# Fitting a nanobody to Ciliary associated calcium binding coiled-coil 1

The starting design was a nanobody that lay against helices and loops of its target, using all three CDRs and part of its framework. The target was Ciliary associated calcium binding coiled-coil 1 from Fundulus heteroclitus, or possibly one domain of it. All structures and outcomes here were computed, not measured, and real binding may differ.

Target sequence: MSGEVAQLKEIRQLKVNKKQEAGFLQDMLPLHLIRELQKHSAEELLHKMENILGFTNHRTCIKEAVLFHYYLSGFSWATEVQFTHTQTCFTMAVLHMLLKNLTEKQMNSVDNMVAFMEAMAAAWHPSPSDEDTCSVLDNDEATELIGYVTKSLILKNRLYGCLFTISTQSHLTGIQRTMQRLNGQDTFTPLEESIFIHLSYKLNQRN

Starting nanobody: DVQLQASGGGSVQAGGSLRLSCVASQNVSSFLEMGWYRQVPGSQRERVALIFNETIKYAGSVEGRFTISRDNAKNSIYLQMNNLKPEDSAVYYCRAIDNGSYWGQGTQVTVSS

A model of the two together, with the target as the first chain:
Amino acid sequence: MSGEVAQLKEIRQLKVNKKQEAGFLQDMLPLHLIRELQKHSAEELLHKMENILGFTNHRTCIKEAVLFHYYLSGFSWATEVQFTHTQTCFTMAVLHMLLKNLTEKQMNSVDNMVAFMEAMAAAWHPSPSDEDTCSVLDNDEATELIGYVTKSLILKNRLYGCLFTISTQSHLTGIQRTMQRLNGQDTFTPLEESIFIHLSYKLNQRN
Amino acid sequence: DVQLQASGGGSVQAGGSLRLSCVASQNVSSFLEMGWYRQVPGSQRERVALIFNETIKYAGSVEGRFTISRDNAKNSIYLQMNNLKPEDSAVYYCRAIDNGSYWGQGTQVTVSS
């Protein structure tokens, strides 16, 4: 019981340190587990990921629903673009780091983009002293991941940031304009639209 | 301990063909990922071809010319290299991934113009 809670907290607090990050990746999503998860239907995957990530209240808590959907969508996307098990593990670690930077370190989108590009550079051009001197991603794969991360988090930084902090009317107006501007691109999911409604309700309830 | 032995390199003229072999000390179907990489002096090892699950991926520079295959009965993977070019000259390594990453010894491929 306590070990699973501590491991879940470590997943949410994953550091971008290449040696320590590899250890956390093995604990959270070992490669053999990723192989098994990629074999199952969407229904089975959802059930297994709920248990692995420990979001038992995602049906009743919007923050848990958002977190669960964020990781599940990332895993499903990596499978769809035929990333290897190693590349999927890297993708999940990057998504975790970027979300933690936003939710726990309250990084703005610029600083989070810098952190993302640093992680990509480390995977693209590993240290010469590393025994395993090949890149995790080729150029095309790196481009696909950059596109996914940009659409799934970077363009939505204010929306996700406001979920975990106090919102102002100016923030909500800005989010609404962004959602309207990107509406024809299938950028925002129904759950993400629900975040905006939730934040609007909270703001209107003060006093 | 996993051991991989690569062979089949050699010298060939441009337009020619070679077939590389990599024999593993355990069933090749038990690995999560297997593939071929190549390296010229002063550069990183470049991914050439991968096989994982039922999926095969090739580097763009070799697609249509190279074919990776697996023979579970012989615990081997192969790289059939057709229409070879001077820029394909490199040391070729096979790689397997399980809980760790394992490399074969390199085999030199030299393509003369």

Residues are numbered sequentially along each chain, not by an antibody scheme. In CDR1, Leu32 rested on target Leu31, His32 and Arg35, while Glu33 hydrogen-bonded to the target's Thr84–Thr86 stretch. In CDR2, Phe52 covered target Phe83, Thr84 and His85. Binder Arg47, Lys57 and Arg95 formed salt bridges with an acidic region comprising target Asp132, Asp138 and Glu141.

## Step 1. Glu33Ser, Phe52Asn and Ile97Glu

Together, these replacements were predicted to diminish binding sharply relative to the start. No reliable pose emerged. Serine may have been too short for the hydrogen bonds of binder Glu33, asparagine lacked the ring of Phe52, and Glu97 put a charge where isoleucine had grazed target Leu31 and Thr86.

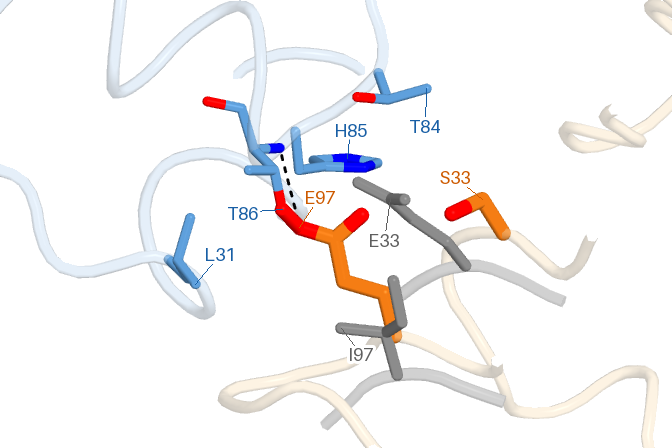
Ile97Glu and Glu33Ser, with old side chains gray, new ones orange, and target Leu31, Thr84, His85 and Thr86 blue. Dashes in these pictures mark polar contacts in a single prediction; a bond that most other predictions lack is treated as absent in the text.

## Step 2. Ser29Arg

This CDR1 replacement ranked far worse than the start. The serine had only brushed target Arg35, and the variant could not be placed with confidence. Repulsion between the two arginines is a plausible cause.

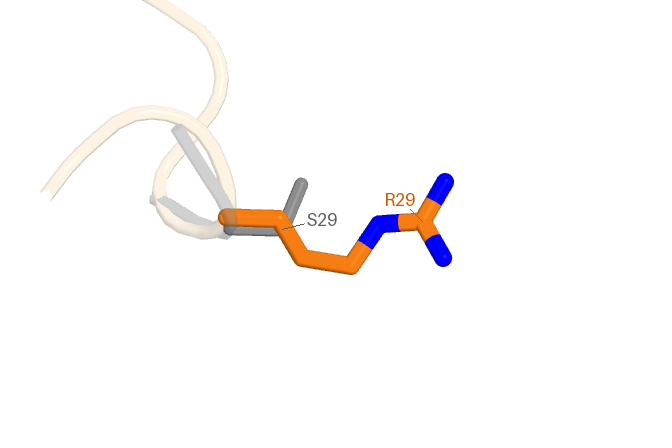
Ser29Arg laid onto the earlier pose, with no target residue near enough to draw.

## Step 3. Leu32Glu, Asn53Ile and Arg95Tyr

By the model, this variant was much less likely to bind. Its pose was uncertain. The replacements removed the hydrophobic side chain against target Leu31, a hydrogen-bond partner of target His85 and the charge paired with target Asp132. Any of these losses could have mattered.

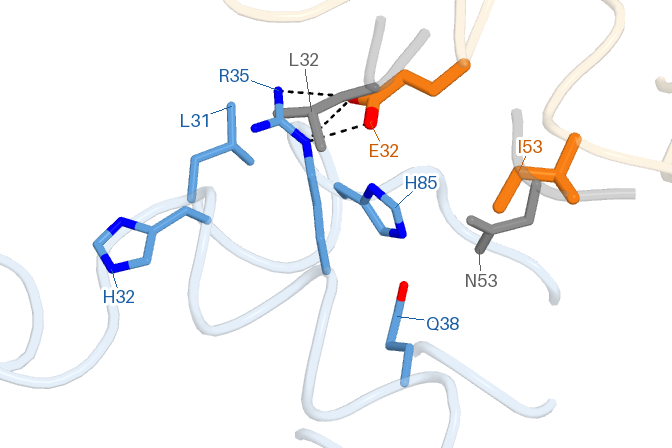
Leu32Glu and Asn53Ile beside target Leu31, His32, Arg35 and His85.

## Step 4. Glu33Gln

Glutamine at binder position 33 was expected to reduce affinity greatly. The glutamate had hydrogen-bonded to target Thr84 and Thr86 and to the backbone of His85 and Thr86, and without it no dependable pose remained. Glutamine has a similar size but is neutral and trades an acceptor for a donor, which suggests that the site favored a carboxylate.

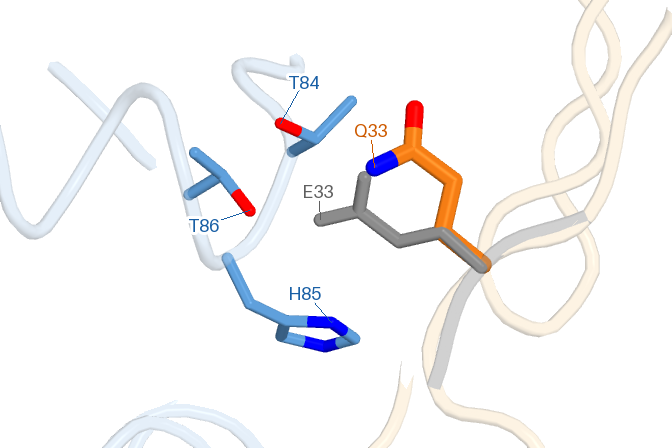
Glu33Gln laid onto the earlier pose, with target Thr84, His85 and Thr86.

## Step 5. Phe52Asp, Arg95Tyr and Asp98Trp

This combination ranked far worse than the start, which remained the running best. The model found no convincing arrangement. Binder position 52 lost the ring that had met target Phe83, position 95 lost its charge, and position 98 gained bulk near target Leu31 and His32. Their effects could not be separated.

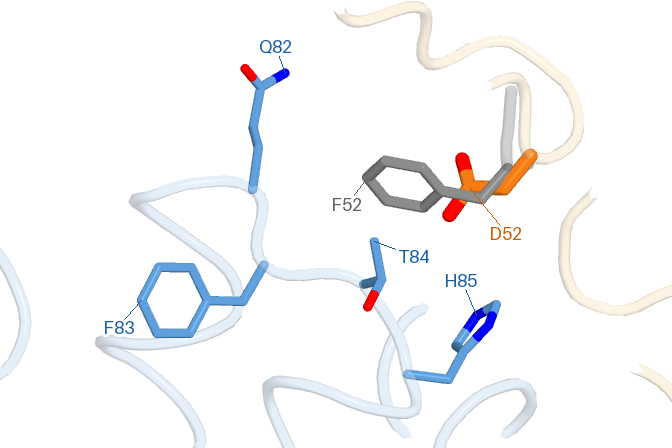
Phe52Asp laid onto the earlier pose, with target Gln82, Phe83, Thr84 and His85.

## Step 6. Asn53Asp

This CDR2 replacement was predicted to boost binding. Aspartate kept the asparagine's hydrogen bond to target His85 and added a salt bridge to target Arg35. The gain probably came from supplying a complementary charge with almost no change of shape. Asp53 was carried forward in the new running best.

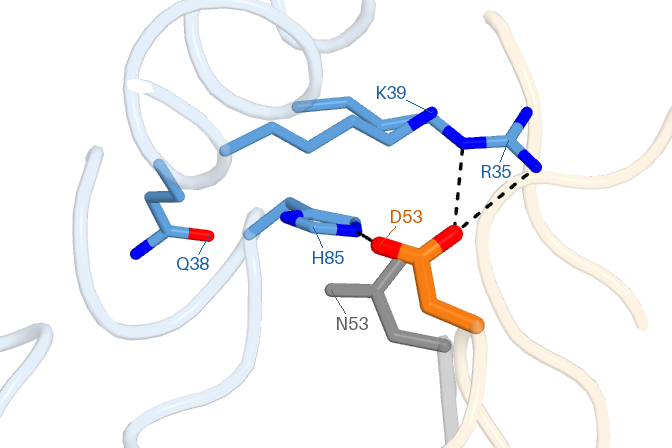
Asn53Asp with target Arg35, Gln38, Lys39 and His85.

## Step 7. Ser30Asp, Leu32Ile and Thr55Ile

With these replacements, the nanobody was predicted to bind worse than the running best. Binder Ile32 still lay against target Leu31, His32 and His85 but lost leucine's contact with Arg35. Little seemed to compensate: binder Asp30 only grazed that arginine, and Ile55, like the threonine before it, hardly reached target Gln82.

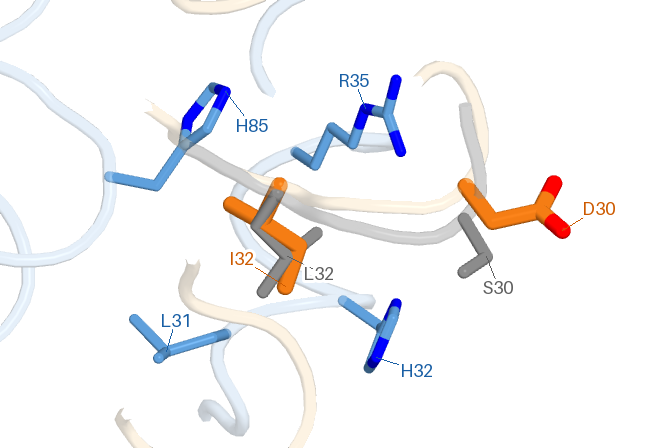
Leu32Ile and Ser30Asp with target Leu31, His32, Arg35 and His85.

## Step 8. Leu32Thr, Glu33His and Arg95Glu

A large reduction in affinity was expected from this set. No pose was trustworthy. Threonine offered less hydrophobic surface to target Leu31, histidine replaced the carboxylate beside target Thr84, and Glu95 may have turned attraction to target Asp132 into repulsion.

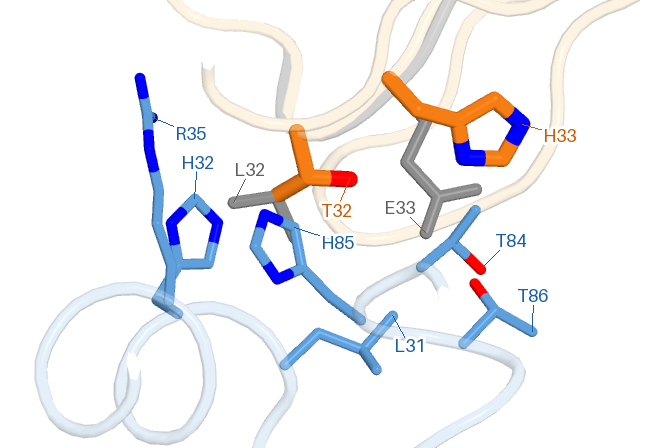
Leu32Thr and Glu33His laid onto the earlier pose, with target Leu31, His32, Arg35 and Thr84–Thr86.

## Step 9. Phe52Ala

Alanine at binder position 52 ranked worse than the running best. The phenyl ring had covered target Phe83 and Thr84, whereas the methyl group scarcely reached Thr84. Binder Lys57 gained a hydrogen bond to target Gln87, apparently too little to offset the lost packing.

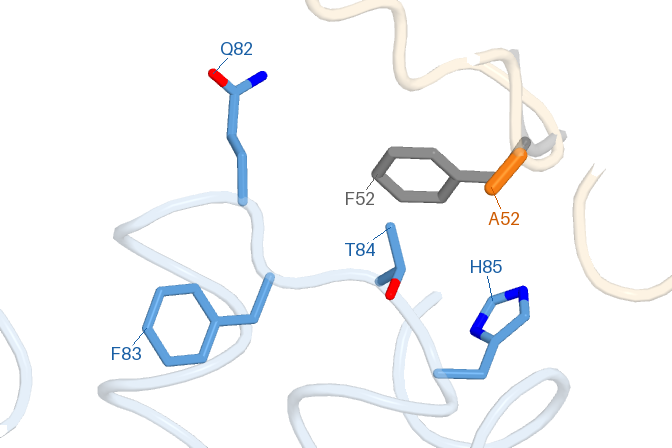
Phe52Ala with target Gln82, Phe83, Thr84 and His85.

## Step 10. Ser30Asp

On its own, Ser30Asp left predicted binding about the same and was not kept. The serine had no steady contact, and aspartate merely skimmed target Arg35. The decline in step 7 therefore probably arose from the other replacements or from the combination.

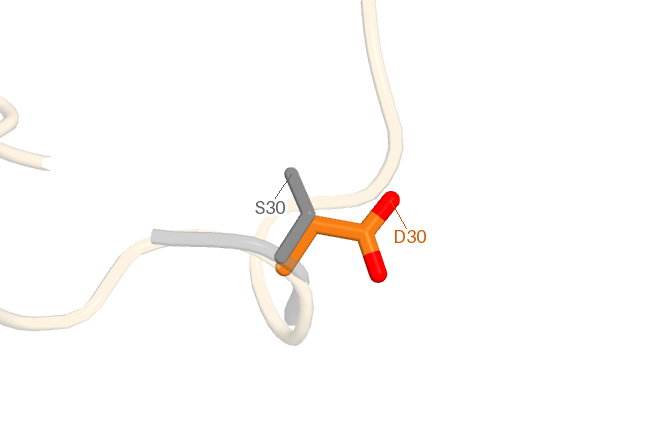
Ser30Asp, with no target residue near enough to draw.

## Step 11. Glu33Asp, Phe52Leu and Asp53Glu

These replacements made binding much less likely, by the model. Each preserved charge or hydrophobicity, yet the variant had no reliable pose. Reach and shape may have mattered where binder positions 33 and 52 met target Thr84, or where Asp53 spanned target Arg35 and His85.

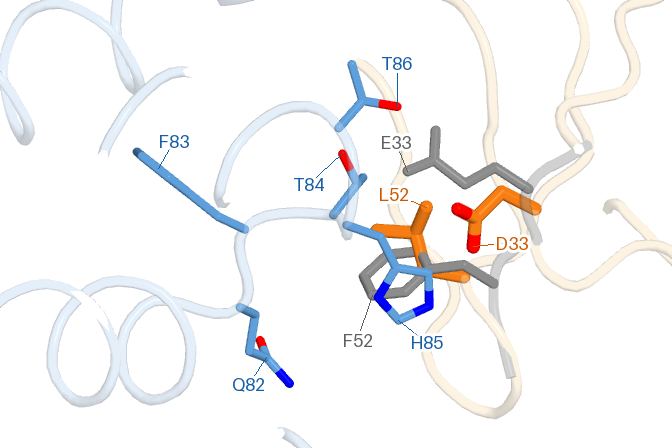
Glu33Asp and Phe52Leu laid onto the earlier pose, with target Gln82 through Thr86.

## Step 12. Leu32Ile, Phe52Ala and Thr55Ile

This trio was expected to enhance affinity, and all three replacements joined Asp53 in the running best. Binder Ile32 retained contact with target Leu31, His32, Arg35 and His85. Ala52 gave up target Phe83 but sat against Thr84, as Ile55 now did, while binder Glu33 ceased to pack there. The backbone of binder Ser29, Ser30 and Phe31 gained hydrogen bonds to target Arg35.

Each replacement had appeared in a variant that ranked worse, so their effects seem to have depended on one another. Perhaps removing the ring let both loops settle differently once the isoleucines were present.

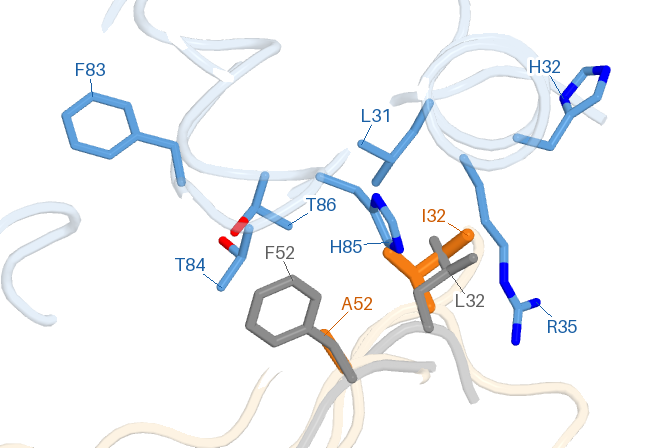
Leu32Ile and Phe52Ala with target Leu31, His32, Arg35 and Phe83 through Thr86.

## Step 13. Ser30Asp, Arg95Pro and Ser101Val

This variant ranked far worse than the new running best. The contacts did little to explain it. Binder Asp30 kept the backbone hydrogen bond to target Arg35, Pro95 lost only a glancing contact with target Cys134, and position 101 had no steady contact in either form. Proline may have strained the base of CDR3.

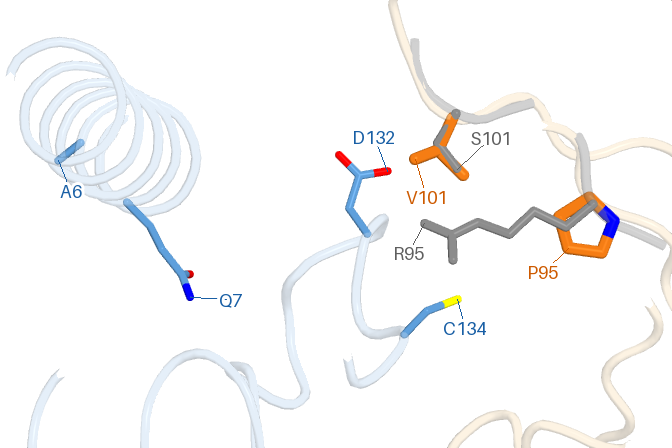
Ser101Val and Arg95Pro with target Ala6, Gln7, Asp132 and Cys134.

## Step 14. Ile32His

Histidine at binder position 32 was predicted to diminish binding. It stayed against target Leu31 and His32 and made a backbone hydrogen bond with His85, but no longer packed against Arg35 or His85. Binder Ser30 also lost its backbone bond to target Arg35. An aliphatic side chain seemed to fit this patch better than a flat, polar ring.

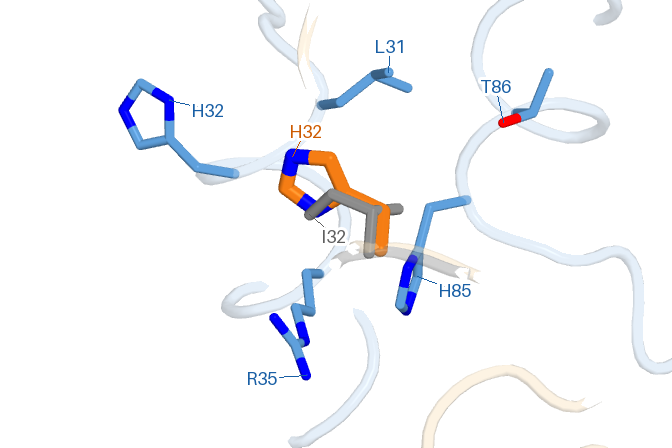
Binder Ile32His with target Leu31, His32, Arg35, His85 and Thr86.

## Step 15. Phe31Leu, Glu33Leu and Asn99Trp

The model predicted much worse binding for this combination. It could not settle on a pose. Binder Phe31 had bonded to target Arg35 through its backbone, Glu33 by now only brushed target Thr84 and Thr86, and Asn99 had no steady partner. These contacts left the cause unclear, although losing Glu33 had been costly in step 4.

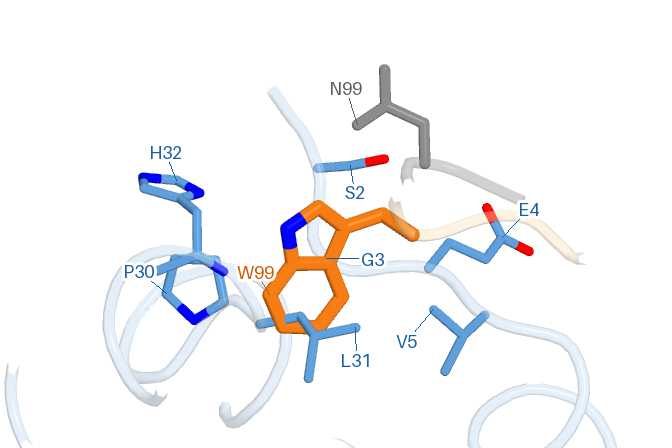
Asn99Trp laid onto the earlier pose, with target Ser2–Val5 and Pro30–His32.

## Step 16. Asp53Ile, Ile55Phe and Asn99Thr

These replacements ranked far worse than the running best. The pose was again unreliable. Binder Ile53 could supply neither the salt bridge to target Arg35 nor the side-chain hydrogen bond to His85, and Phe55 may have crowded target Thr84. A contribution from binder Thr99 could not be excluded.

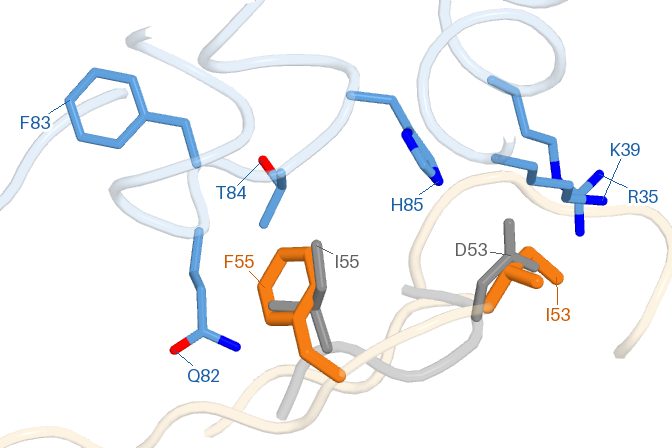
Asp53Ile and Ile55Phe laid onto the earlier pose, with target Arg35, Lys39 and Gln82–His85.

## The final design and the target's preferences

The best design overall came from step 12 and carried Leu32Ile, Phe52Ala, Asn53Asp and Thr55Ile. It ranked far better than the start, and its interface was predicted with moderate confidence.

Final nanobody: DVQLQASGGGSVQAGGSLRLSCVASQNVSSFIEMGWYRQVPGSQRERVALIADEIIKYAGSVEGRFTISRDNAKNSIYLQMNNLKPEDSAVYYCRAIDNGSYWGQGTQVTVSS

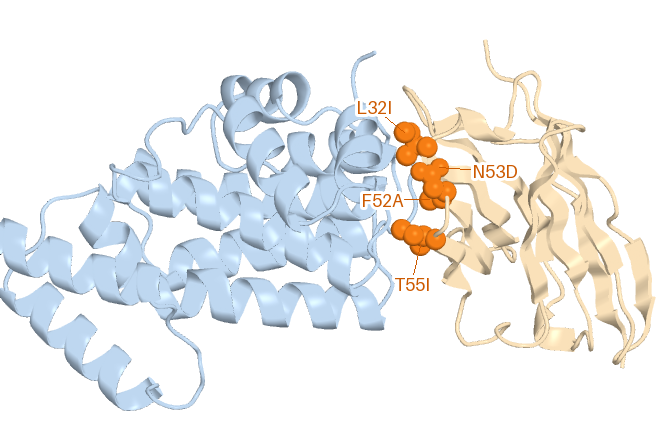
The final complex, with the target pale blue, the binder pale orange and side chains that differ from the start as orange spheres.

The predictions favored a binder that surrounded target Arg35 with CDR1 backbone hydrogen bonds, an aliphatic side chain at position 32 and an aspartate at 53 that also reached target His85. Against target Thr84 they favored binder Leu50, Ala52 and Ile55, although alanine was preferred at 52 only alongside both isoleucines. Binder Arg47 and Lys57 supplied positive charge to the target's acidic region, and aromatic Tyr37 and Trp103 covered target Cys134, though none of these was varied.

The predictions disfavored arginine at binder position 29 and histidine at 32. They also argued for keeping Glu33, where even glutamine was costly, and, less certainly, Arg95, which was replaced only in combinations.